# A helical minibinder against a Lacticaseibacillus FeS cluster biogenesis domain

The target was an FeS cluster biogenesis domain-containing protein from Lacticaseibacillus.

Target sequence: MELNVSAVAASRLAPMLHADKALILDINDGIGPYSRPSKTSGQAKFNLLILPRTNVPDVYDAHLDSPVGPVLIKSYTSGFFKAETELTVSGDHFAIVPGEPQLDPNVRLKFV

Starting binder, 69 residues: SDYDEIEMLLSFAQIAVDRGSDEMYEEMMRRIREVARRSGLYDKFRNRIERLEREARRARRRARRARAQ

Backbone model:
């Protein structure tokens, strides 16, 4: 199970992903300690979370293979990530393409 | 608020239907029903929930036919 990551996104992420760090691609659905529903857009949203590998909560129980190493996910979200799905950069923010009408296209990066 | 949580969960459930992700859909619907039950908000969201359930059933029928090919 794979996630495409554009060259520009990989070049931004790689310096922040030291051997002791994990990368999570999280949805804001209220499941898990870092997931809070957004009120500002009425849209679903992804966040990228960078944190120590030893601190990864159990809810992130699956991963996608990527050019920047494993990307941790909540396993029930795996079906969102199709062969054409890509993490990229749009302007000064990360983004997931192709978009969805109900999905905020901007992916927020957080260190936790 | 529980109202805002249900709205967000319905958005993710719709995305799951559109992408054919049965596992994501079922998890989102389970969560929606739980929040609606504890908050008393099911009637406010009934039409949206039922519409999405119809869409999900239709999508599953299409997937079953494709797999049987």
């Amino acid at each position: 199970m794979e996630l495409n990551v554009s060259a520009v996104a990989a070049s931004r992420l790689a310096p922040m992903l030291h051997a002791d760090k994990a990368l999570i691609l999280d949805i804001n659905d209220g499941i898990g300690p870092y997931s809070r529903p957004s009120k500002t857009s009425g849209q679903a949203k992804f966040n990228l979370l960078i944190l120590p590998r030893t601190n990864v909560p159990d809810v992130y129980d699956a991963h996608l293979d990527s050019p920047v190493g494993p990307v941790l996910i909540k396993s029930y979200t795996s079906g969102f990530f199709k062969a054409e799905t890509e993490l990229t950069v749009s302007g000064d923010h990360f983004a997931i393409v192709p978009g969805e009408p109900q999905l905020d296209p901007n992916v927020r990066l957080k260190f936790v | 608020s529980d109202y805002d949580e249900i709205e967000m969960l319905l958005s993710f459930a719709q995305i799951a239907v559109d992408r054919g992700s049965d596992e994501m859909y079922e998890e989102m619907m389970r969560r929606i029903r739980e929040v609606a039950r504890r908050s008393g908000l099911y009637d406010k969201f009934r039409n949206r929930i039922e519409r999405l359930e119809r869409e999900a059933r239709r999508a599953r029928r299409r997937a079953r036919r494709a797999r049987a090919q």

The starting design lay against the target with its first two helices. The first ran across target loops, with binder M8 on P37, F12 beside I27, N28 and D29, and I15 and R19 near F80 and E100. The second leaned on target Y76. All structures and changes in binding described here came from computer prediction, with nothing measured at the bench.

## Step 1. M8N/I15H

Binder M8 rested on target N28 and P37, and I15 on target F80, E100, Q102 and L103. Replacing both was predicted to be neutral, and the starting design was retained. N8 hydrogen-bonded to the target backbone at N28 and D29, and H15 at G42 and A44. These gains may have been offset by lost packing and by two hydrogen bonds that binder R19 gave up.

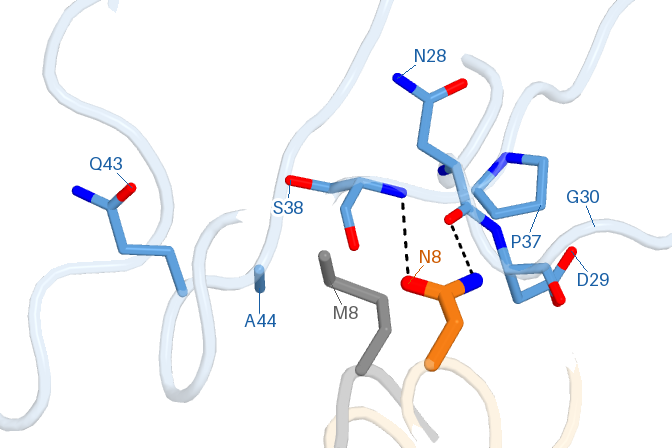
M8N near target N28, D29 and P37, with the old side chain gray, the new one orange and target residues blue. Only one of the repeated predictions is pictured each time, with dashes for its possible hydrogen bonds; some don't hold up in repeat predictions, and the text doesn't count them.

## Step 2. E5I/R19Q

Binder E5 only grazed target P37, whereas R19 formed a salt bridge with target E100 and hydrogen bonds to F80, T85 and P98. The pair came out behind in the prediction and was dropped. The binder could not be placed reliably. Losing arginine's charge and reach was a plausible cause, although E5I may have contributed.

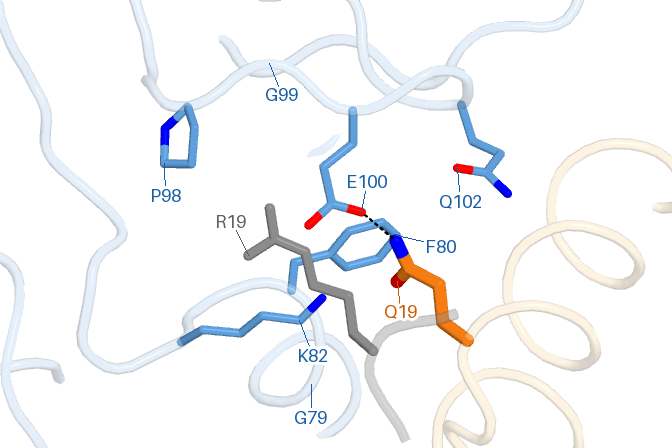
R19Q with target F80, K82, P98 and E100.

## Step 3. F12M/E23Y

Binder F12 lay against target I27, N28, D29 and A44, and E23 against target Y76. Predicted affinity was lower, so neither replacement was kept. With no dependable model of the complex, the loss could not be traced to either position.

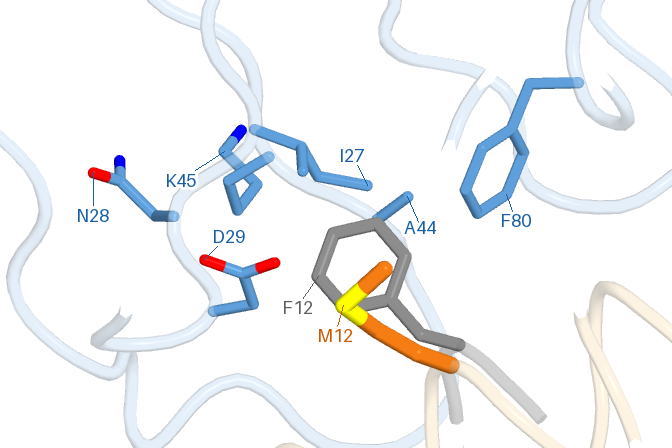
F12M with target I27, N28, D29 and A44.

## Step 4. I15R/E23I

These replacements removed binder I15, seated by target F80 and L103, and E23, beside target Y76. Together they were predicted to be deleterious and were discarded. The binding geometry became uncertain. A long, charged arginine may have fitted poorly in a partly nonpolar site, but its effect was not separated from that of E23I.

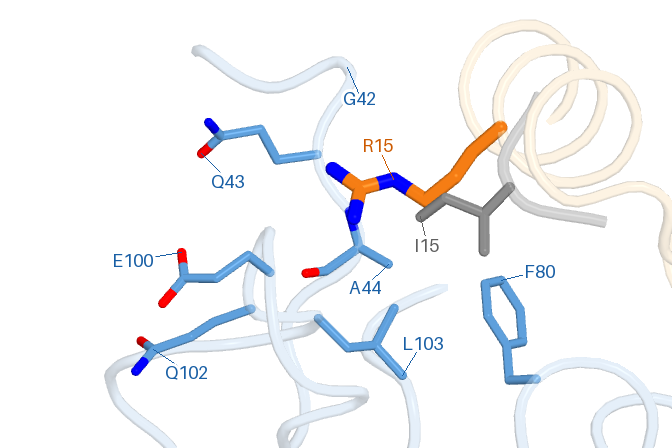
I15R with target F80, E100, Q102 and L103.

## Step 5. E5Y

Binder E5, at the fringe of target P37, became tyrosine. Predicted affinity was much higher, making this the best design so far. Y5 lay against target D29, G30 and P37 and hydrogen-bonded to the D29 backbone. Flat aromatic rings suit proline and glycine surfaces, and removing a negative charge near D29 may also have helped.

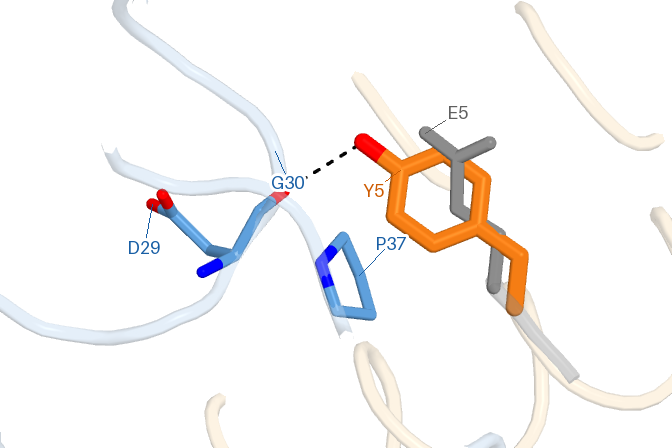
E5Y with target D29, G30 and P37.

## Step 6. S21K/E23N

Binder S21, in the loop between the first two helices, had touched target G79 in the starting design, and E23 lay on target Y76. The variant came out far behind the best design so far in the prediction and was set aside. No trustworthy arrangement emerged to explain why. Like the earlier losses involving E23, this one included another replacement.

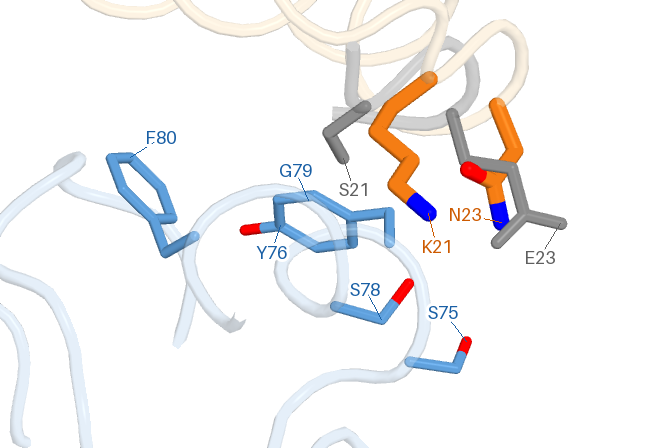
S21K/E23N with target Y76, G79 and F80.

## Step 7. F12H

Histidine replaced binder F12, which contacted target I27, N28, D29 and A44. The replacement was predicted to be beneficial and joined Y5 in the best design so far. H12 kept contact with D29 and hydrogen-bonded to the N28 backbone. The binder shifted, bringing I15 onto target G42 and Q43 and moving the Y5 hydrogen bond to target G30. A smaller, polar ring probably suited the loop's exposed backbone better.

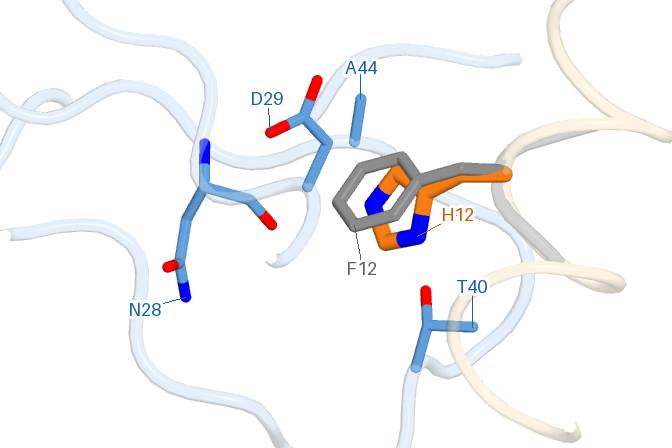
F12H with target N28, D29, T40 and A44, the old binder superimposed on the new pose.

## Step 8. K44E

Binder K44, in the third helix, had no persistent contact with the target. Reversing its charge left predicted affinity essentially unchanged, and lysine stayed. E44 also made no lasting contact, which presumably explained the indifference.

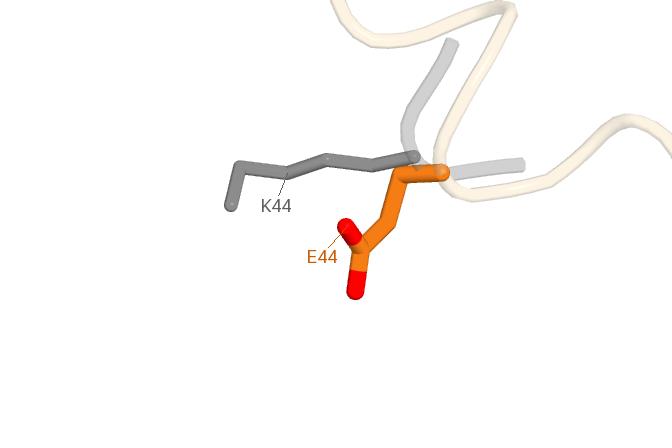
K44E, with no target residue near enough to draw.

## Step 9. R31Y

Binder R31, in the second helix, lay against target I31. With tyrosine there, predicted affinity was much lower, and arginine was retained. Y31 still touched I31, so the local contacts offered little explanation. Farther away, binder R19 lost its salt bridge to target E100 and its hydrogen bond to G79, suggesting a wider disturbance.

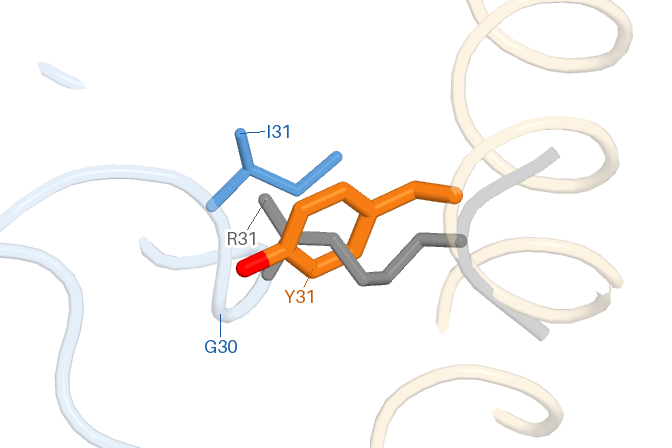
R31Y with target G30 and I31.

## Step 10. R19K

Binder R19 now paired with target E100, hydrogen-bonded to the G79 backbone and touched F80 and Q102. Lysine was predicted to be strongly deleterious and was not adopted. Of those contacts, K19 kept only F80. Charge alone was apparently insufficient: arginine's broad guanidinium group can engage several acceptors in ways that lysine or glutamine cannot easily copy.

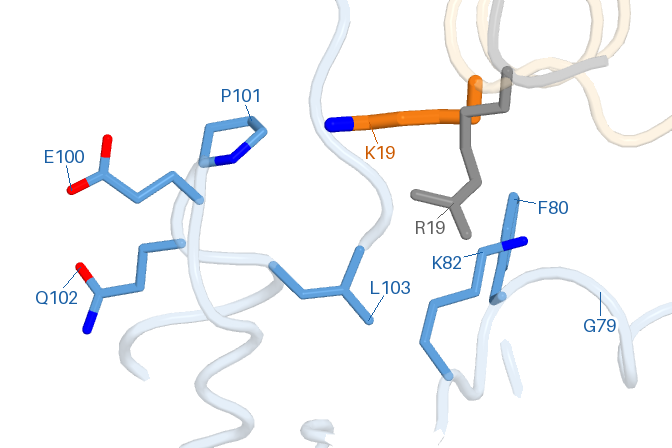
R19K with target G79, F80, E100 and Q102.

## Step 11. S21L/M24F

Binder S21 by now only brushed target F80, while M24 contacted target D29, Y76 and F80. The pair came out ahead in the prediction and was carried forward. L21 covered G79 and F80, while F24 added target I27 to methionine's contacts and made a backbone-to-backbone hydrogen bond with Y76. Binder I15 also reached F80, although R19 lost its bond to G79. Fuller burial of this nonpolar patch was the likely benefit, with neither replacement's share established.

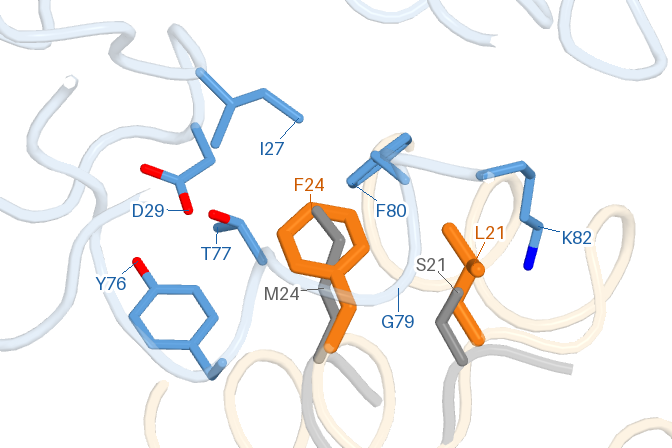
S21L/M24F with target I27, Y76, G79 and F80.

## Step 12. A56D

Binder A56, in the third helix, made no sustained contact with the target. Aspartate was predicted to be neutral and was not kept. It too stayed off the interface, probably leaving its charge with little to act on.

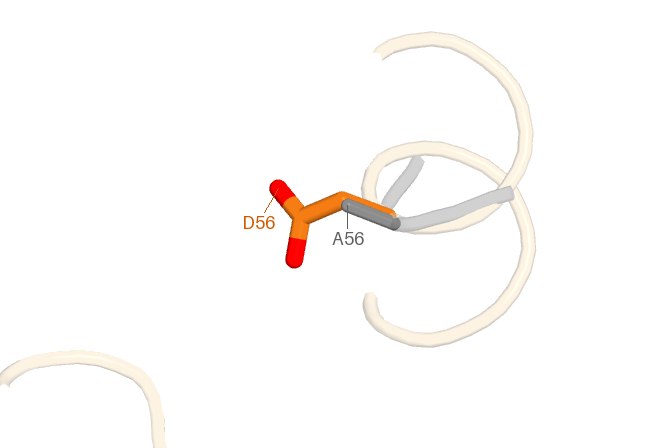
A56D, with no target residue close enough to show.

## Step 13. S11T

Binder S11 lightly touched target K39 and T40. Threonine came out about level in the prediction, so serine remained. T11 settled against T40 while binder I15 lost contact with it, perhaps merely exchanging one contact for another.

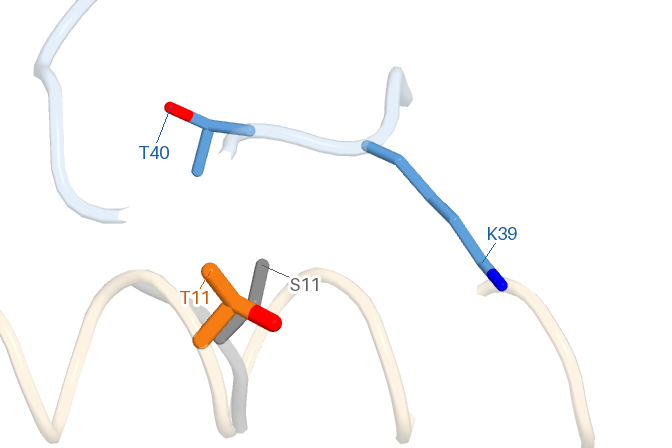
S11T with target K39 and T40.

## Step 14. M8S/L9F

Binder M8 spanned target D29, P37, S38 and K39, while L9 scarcely reached target D29. Predicted affinity was higher with both replaced, and this became the best design so far. S8 kept contact with P37 and hydrogen-bonded to the S38 backbone, and F9 reached target I31. Binder Y5 lost its hydrogen bond to G30. The new polar anchor, the new hydrophobic contact or both could have supplied the gain.

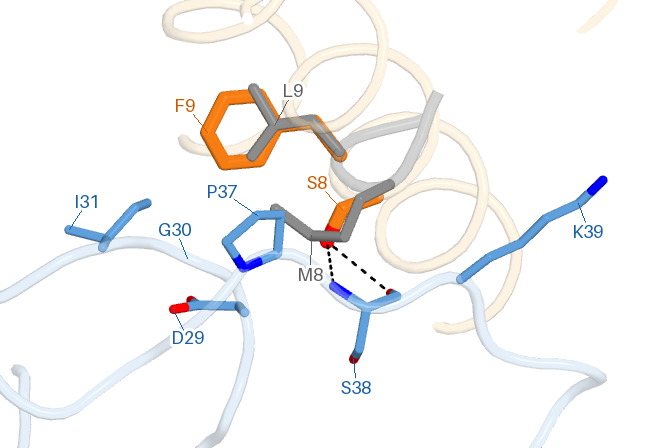
M8S/L9F with target D29, I31, P37 and S38.

## Step 15. E27D

Binder E27 lay along target Y76. The shorter aspartate came out behind in the prediction, and glutamate stayed. D27 still touched Y76, but binder M28 lost contact with target D29. Having less aliphatic surface to offer the ring may have loosened the second helix.

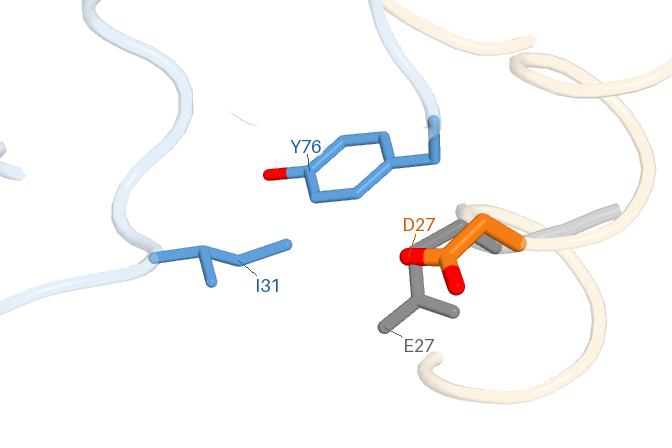
E27D with target I31 and Y76.

## Step 16. S8H/E27I

Binder S8 touched target P37 and bonded to the S38 backbone, while E27 rested on target Y76. The pair was predicted to be neutral and was not carried forward. H8 hydrogen-bonded to the backbone of both N28 and S38, and binder I27 preserved the Y76 contact. Binder S11 and H12 lost their contacts with target T40, possibly cancelling any gain.

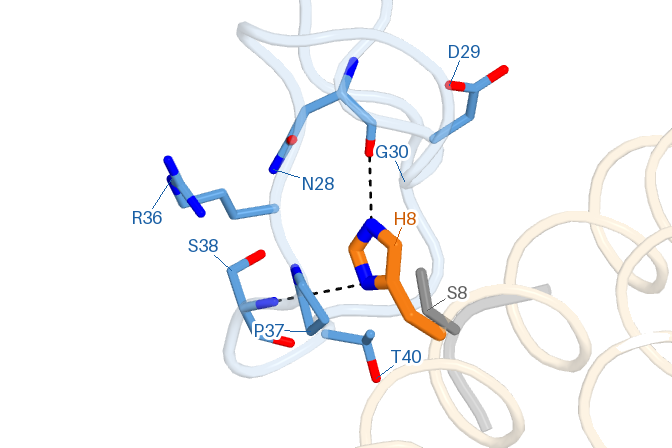
S8H with target N28, D29, P37 and S38.

## The resulting design

The best design overall came from step 14 and carried E5Y/M8S/L9F/F12H/S21L/M24F. Its predicted affinity was much higher than that of the start, and its interface was modelled with confidence.

Final sequence: SDYDYIESFLSHAQIAVDRGLDEFYEEMMRRIREVARRSGLYDKFRNRIERLEREARRARRRARRARAQ

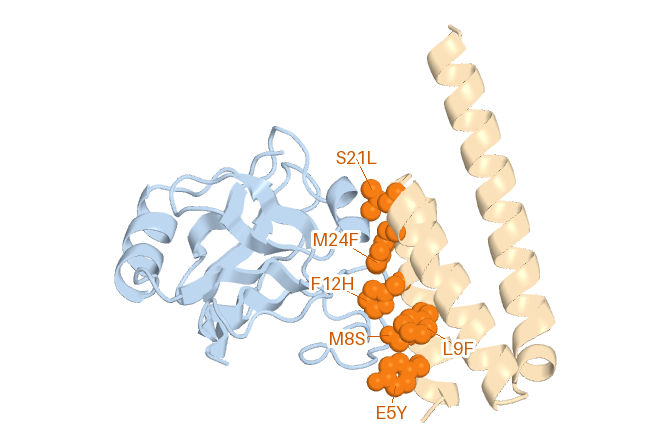
The final complex, with the target pale blue, the binder pale orange and side chains that differ from the start as orange spheres.

## What the target asks of a binder

Along the first helix, the predictions favored a mixture of rings and hydrogen-bonding groups. The clearest single gain was binder Y5 over target G30 and P37. Binder S8, S11 and H12 bonded to the target backbone at S38, T40 and N28, respectively, while F9 covered target I31 and I15 lay among target T40, A44 and F80.

Around target I27, Y76 and F80, the predictions favored large nonpolar side chains, represented by binder L21 and F24. The Y76 ring was flanked by binder E23 and E27, and position 27 appeared to need carbon surface more than charge, though isoleucine was tried only in a pair.

The predictions argued against lysine at binder position 19, aspartate at 27 and tyrosine at 31. Arginine was preferred at 19 when tested, although it made no steady contact in the final model. Replacing E23, or placing a positive charge at 15 or 21, warrants caution, on evidence from paired replacements only. Added negative charge at 44 or 56, away from the interface, brought no predicted benefit.